The target is a Peptidase C39-like domain-containing protein from Nocardioides daphniae.

Target sequence: MTGVRHRVGVVRLAPVRAVPRVRAALEAGHPVALYLGSRTLPRHVVLALPPQVSDTTADRWAVYDPATGRVRHLPVARWTSGTVDECSWPVPWGVVAPELRTGR

Starting minibinder: NNLRPVTDAELDAIVHEAREKYAHLVIRAAELWVEKQRSGSKKKRARLLKEIHRLLMKAIKEAIALMLKLIKEKKAQ

Backbone model:
Amino acid sequence: MTGVRHRVGVVRLAPVRAVPRVRAALEAGHPVALYLGSRTLPRHVVLALPPQVSDTTADRWAVYDPATGRVRHLPVARWTSGTVDECSWPVPWGVVAPELRTGR
Amino acid sequence: NNLRPVTDAELDAIVHEAREKYAHLVIRAAELWVEKQRSGSKKKRARLLKEIHRLLMKAIKEAIALMLKLIKEKKAQ
């Protein structure tokens, strides 16, 4: 249908741009998949959890890491800086959130 | 002639396509997480967590495999 240019999924170059959408989804009670990886390839996904079912805050997301089976904590500052050290996959690659109005 | 480099725009499109194809797995895992938190049964919570793990690991494996395939195909164009 459309080889559509990507507006929502371009987080590798500007991960801060995804933060409002992630926060809105989490505040609404929707978990959000976060893709992480190396500079060259997404390698991993974690599940950010809403504050209704976790200790997520606006500045720190509780994320379920299926590789360890544990909930970890991802400071939003690390997402925006592209340095997610504790997950061993430092580069944000994208998010999968419920359909949201993005404003573009 | 030979394989060409993939542009940033092409890479973003490939990653987007793979995420969209397997989004249902991560969305389902998210729904099960909510159900797990609402369950008072330790047995049911453990069962749901196993399924959440399975769905997320499948999404990781399948999406990465698709991304690599699409990158290879794009380089050959």

All structures and binding effects described here are computed predictions, not measurements.

## Step 1: M67W

The starting design is the first template, meaning the best design so far. Its M67, on helix 2, rests against target P42. Is M67W predicted to compromise binding relative to the template?

Result: Yes, severely. No reliable binding pose emerges, so the template stays. A rigid indole may not fit where flexible methionine does.

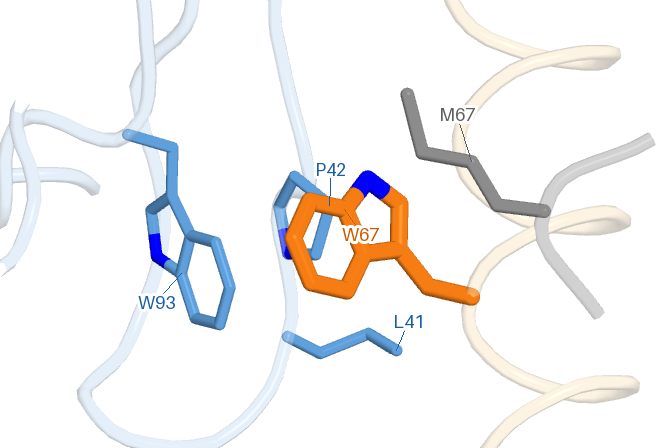
Binder substitution M67W near target L41, P42 and W93, with the old side chain gray, the new one orange and target residues blue. The close-ups each come from a single predicted structure, whose polar contacts are dashed; the text goes by what most predictions agree on, which may be fewer bonds.

## Step 2: A29Y

Binder A29, on helix 1, only grazes target L47. Is the binder predicted to be weaker or stronger with A29Y?

Result: Much weaker, with no dependable placement on the target. Alanine's slight contact need not mean there is room for a ring.

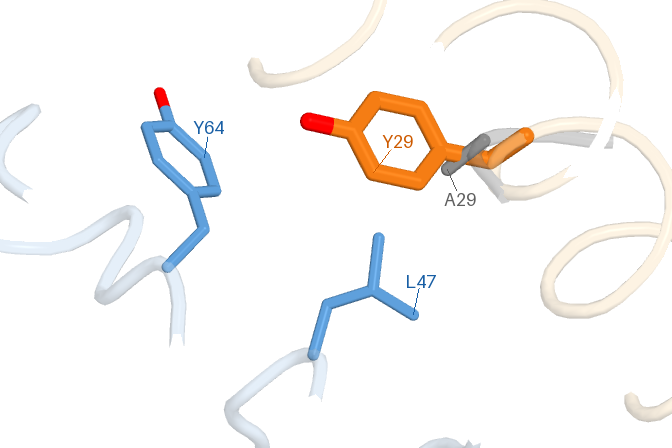
A29Y, overlaid on the earlier design's pose, with target L47 and Y64.

## Step 3: I52E

On binder helix 2, I52 lightly brushes target Y64. What is the expected binding outcome of I52E?

Result: Probably greatly diminished binding, and the pose is uncertain. A charge may be costly beside this hydrophobic patch, or isoleucine may support the binder's own fold.

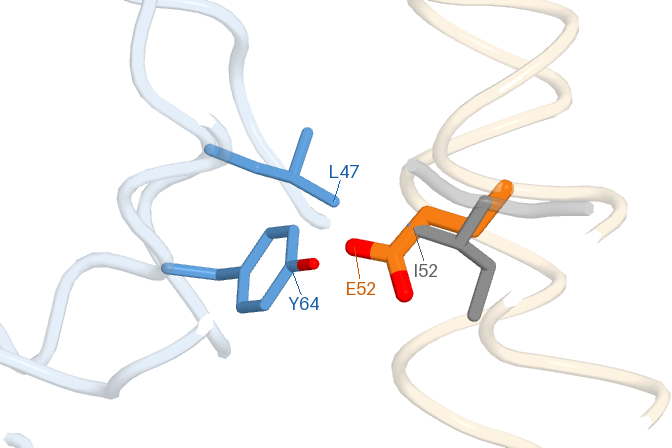
I52E, overlaid on the earlier design's pose, with target L47 and Y64.

## Step 4: L56A

Binder L56, on helix 2, lies against target Y64 and P66. Does L56A help or hurt predicted binding?

Result: It hurts, and the complex cannot be modelled with confidence. Alanine is probably too short to cover those rings.

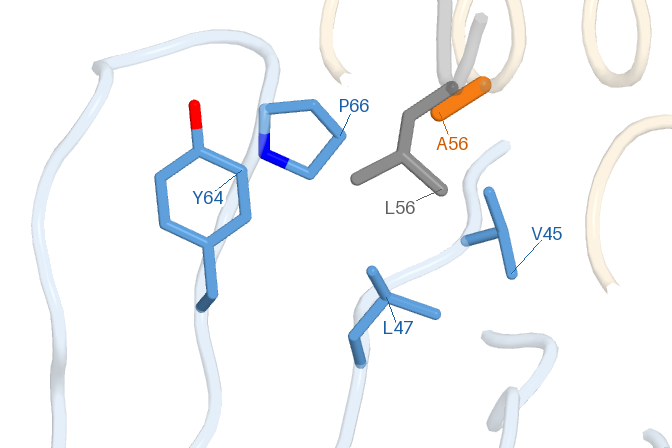
L56A with target V45, L47, Y64 and P66.

## Step 5: A29F

What does A29F, at the binder alanine that skims target L47, do to predicted affinity?

Result: It reduces it sharply, leaving no trustworthy pose. Phenylalanine lacks tyrosine's hydroxyl yet fares similarly, which points to bulk as the problem.

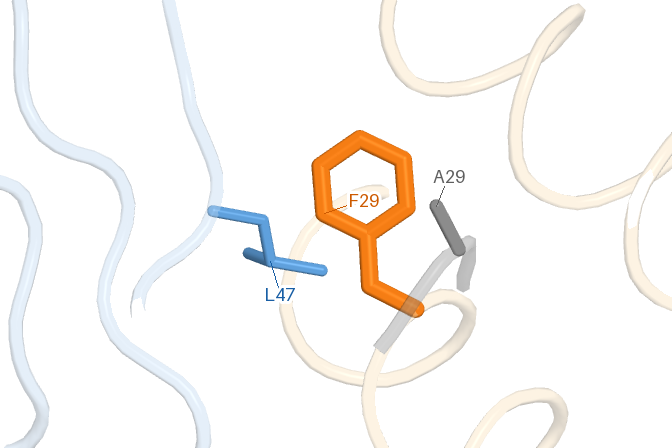
A29F with target L47.

## Step 6: L11D

Binder L11, on helix 1, leans on target W93. Is L11D predicted to compromise binding?

Result: Yes, heavily, and no convincing pose is found. Short, charged aspartate is presumably a poor partner for tryptophan's broad nonpolar face.

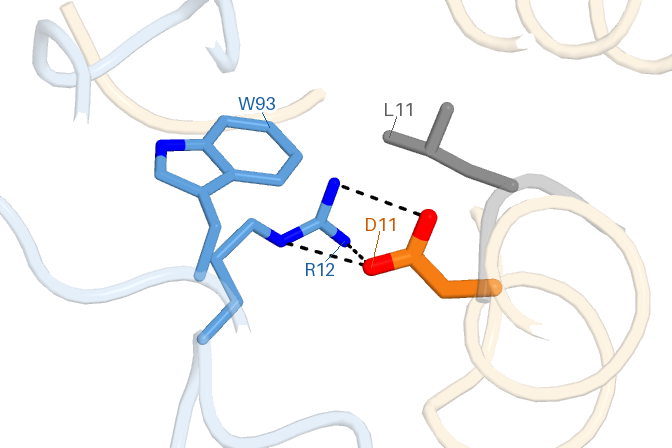
L11D with target R12 and W93.

## Step 7: I64F

Binder I64, on helix 2, meets target P42 and R43. Does I64F make for a weaker or stronger binder in the prediction?

Result: Neither, so the template stays. F64 trades target P42 for L41 and keeps R43. Binder V26 and L56 now reach target V45, and binder I71 reaches L41, but the rearrangement brings no clear advantage.

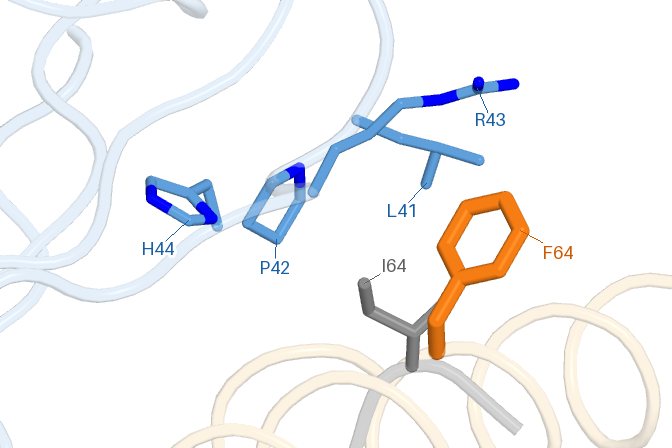
I64F with target L41, P42, R43 and H44.

## Step 8: I64V

What binding outcome is expected from I64V, which shortens that same binder isoleucine against target P42 and R43?

Result: Probably much improved binding, and this design becomes the template. V64 itself makes only glancing contact with target L41, P42 and R43. However, binder L56 gains target V45, and binder I60 gains Y35 and R43. The smaller side chain may let helix 2 settle more snugly.

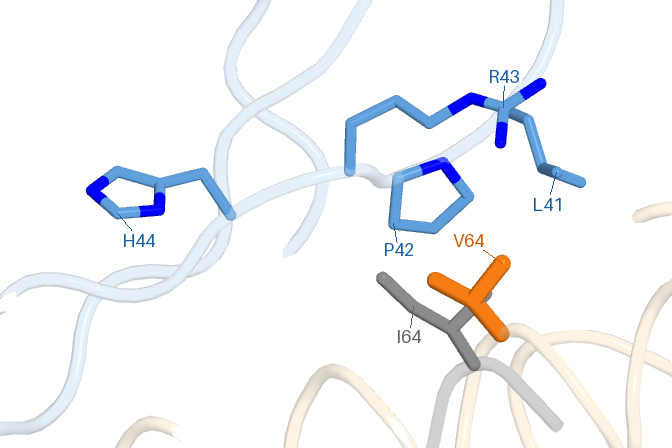
I64V with target L41, P42, R43 and H44.

## Step 9: L56S

Binder L56 now contacts target V45, Y64 and P66. Is L56S predicted to help or hurt?

Result: It hurts badly, and no reliable pose remains. Like alanine, serine probably leaves this patch unfilled, and it adds a hydroxyl to nonpolar surroundings.

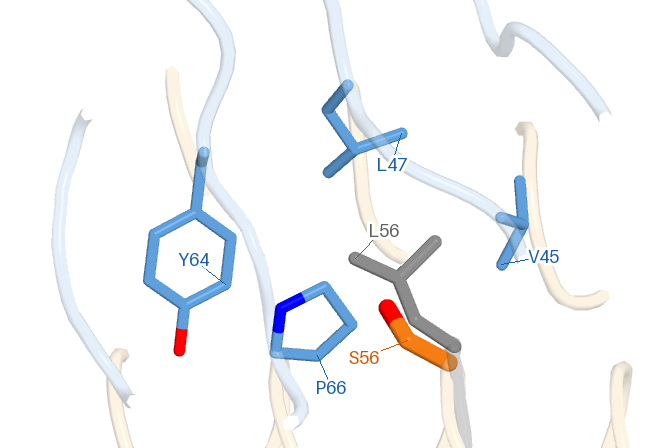
L56S with target V45, L47, Y64 and P66.

## Step 10: I60L

Binder I60, on helix 2, nestles against target Y35, R43, H44 and V45. What does I60L do to predicted affinity?

Result: It lowers it greatly. L60 keeps target R43, H44 and V45 but loses Y35, and binder L56 slips off V45. Leucine's different branching may fit poorly, though the contacts alone do not explain so large a drop.

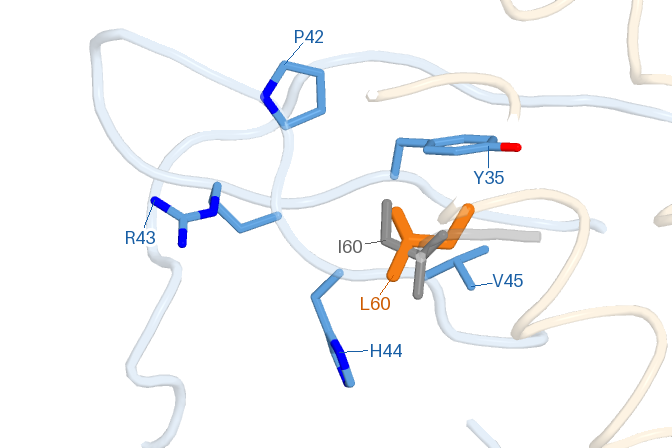
I60L with target Y35, P42, R43, H44 and V45.

## Step 11: I27A

Binder I27, on helix 1, touches target H6 and V96. Does I27A compromise predicted binding?

Result: Yes, it does. A27 retains target H6 but no longer reaches V96. Binder R19 gains a hydrogen bond to the backbone of target W93, which apparently cannot offset the lost hydrophobic contact.

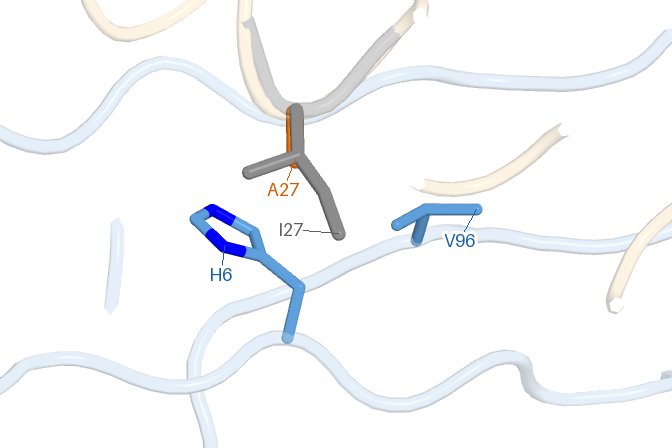
I27A with target H6 and V96.

## Step 12: A30Q

Binder A30, on helix 1, sits against target P31. Is modelled binding weaker or stronger with A30Q?

Result: Neither, and the substitution is not kept. Q30 stays on P31 and forms hydrogen bonds to target H6 and the backbone of P31 and V96. Meanwhile binder V26 loses target A33, and binder I52 loses Y64, so gains and losses may cancel.

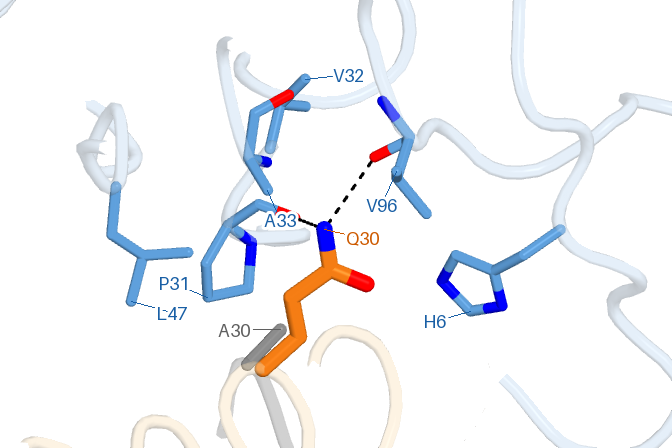
A30Q with target H6, P31, V32, A33, L47 and V96.

## Step 13: R19M

In the template, binder R19 on helix 1 lies along target V8 and Y35 and hydrogen-bonds to the backbone of G9. What is the expected binding outcome of R19M?

Result: Probably improved binding, and R19M joins I64V in the template. M19 gives up the hydrogen bond, keeps target V8 and Y35, and adds G94. Binder V15 gains target V10, and binder H16 bonds to the backbone of V8. Methionine likely offers similar reach without burying a charge.

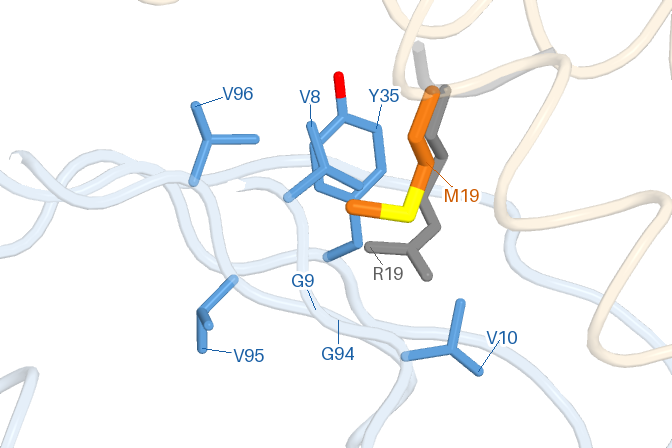
R19M with target V8, G9, V10, Y35, G94, V95 and V96.

## Step 14: L56V

Does L56V, at the binder leucine spanning target V45, Y64 and P66, help or hurt in the prediction?

Result: Neither, so leucine stays. V56 loses target Y64 but holds V45 and P66. Valine seems to supply enough hydrophobic bulk, whereas alanine and serine, on earlier templates, do not.

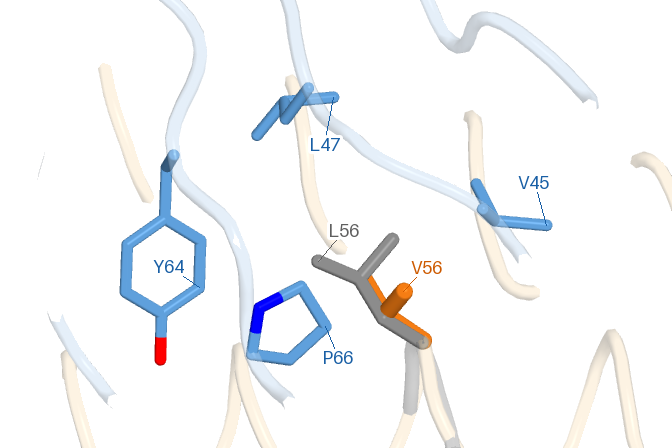
L56V with target V45, L47, Y64 and P66.

## Step 15: I60E

Binder I60 still lies on target Y35, R43, H44 and V45. What does I60E do to predicted affinity?

Result: It leaves it about the same, and isoleucine stays. E60 keeps all but Y35 and hydrogen-bonds to target H44 and the backbone of V45. Binder M19, A63 and V64 pick up target V95, Y35 and R43 respectively, while binder L56 loses V45. The same packing is lost with I60L, so these new interactions may compensate, although the templates differ.

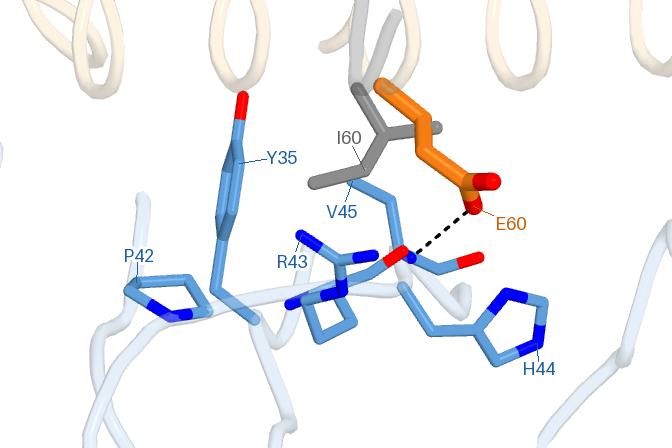
I60E with target Y35, P42, R43, H44 and V45.

## Step 16: W33I

Binder W33, on helix 1, covers target P31, L47, L49 and Y64. Is W33I predicted to compromise binding?

Result: No, it roughly matches the template, which is retained. I33 reaches the same residues, binder Q37 bonds to the backbone of target V53, and binder L56 gains L47. Hydrophobic coverage seems to matter more here than an aromatic ring.

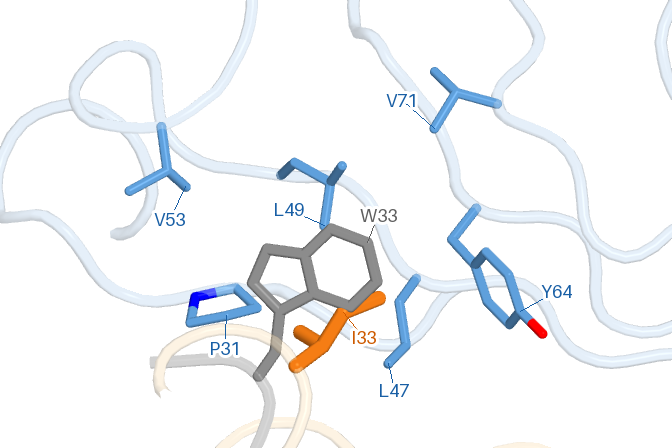
W33I with target P31, L47, L49, V53, Y64 and V71.

## Step 17: H16Y

Binder H16, on helix 1, rests on target V8 and V10 and hydrogen-bonds to the backbone of V8. Is the binder expected to be weaker or stronger with H16Y?

Result: Neither, so histidine stays. Y16 keeps both valine contacts without the hydrogen bond, suggesting that either ring can serve.

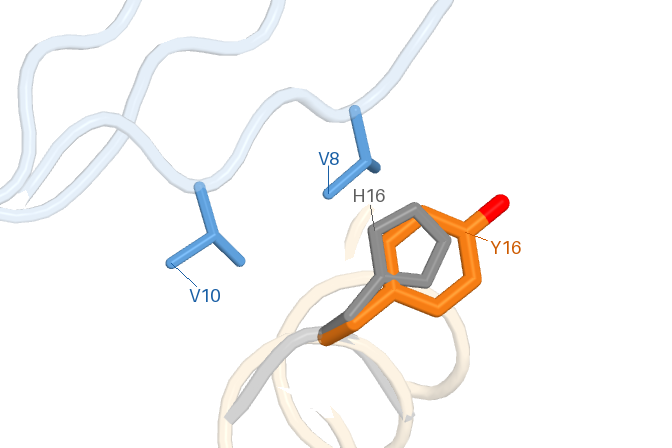
H16Y with target V8 and V10.

## The best design

The best design carries R19M + I64V. It has a confidently modelled interface and is predicted to bind far better than the starting design.

Final sequence: NNLRPVTDAELDAIVHEAMEKYAHLVIRAAELWVEKQRSGSKKKRARLLKEIHRLLMKAIKEAVALMLKLIKEKKAQ

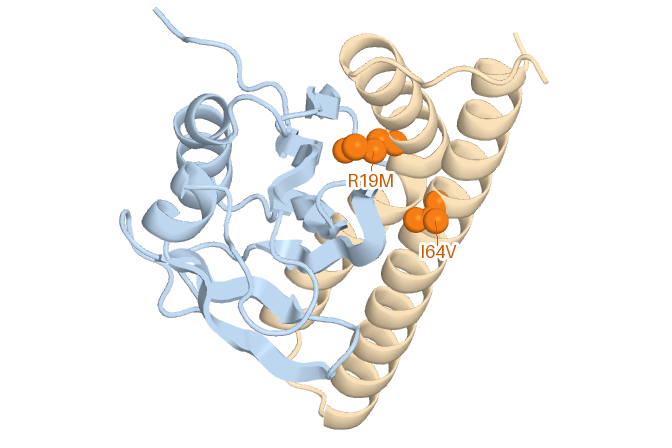
The final complex, with the target pale blue, the binder pale orange and side chains that differ from the start as orange spheres.

## What does this target want from a binder?

The predictions favor a mostly hydrophobic face across both helices. On helix 1, they favor binder L11 against target W93, methionine over arginine at 19 beside target V8 and Y35, and isoleucine at 27 to reach target V96. Binder position 33 accepts tryptophan or isoleucine, and 16 accepts histidine or tyrosine.

On helix 2, they favor leucine or valine at 56 over target V45 and P66, isoleucine or hydrogen-bonding glutamate at 60 by target H44, and a small valine at 64.

They disfavor aromatic rings at binder position 29, tryptophan at 67, aspartate at 11, glutamate at 52, alanine at 27, alanine or serine at 56, and leucine at 60. Extra hydrogen bonds, as with Q30 or E60, bring no predicted gain when packing is lost alongside them.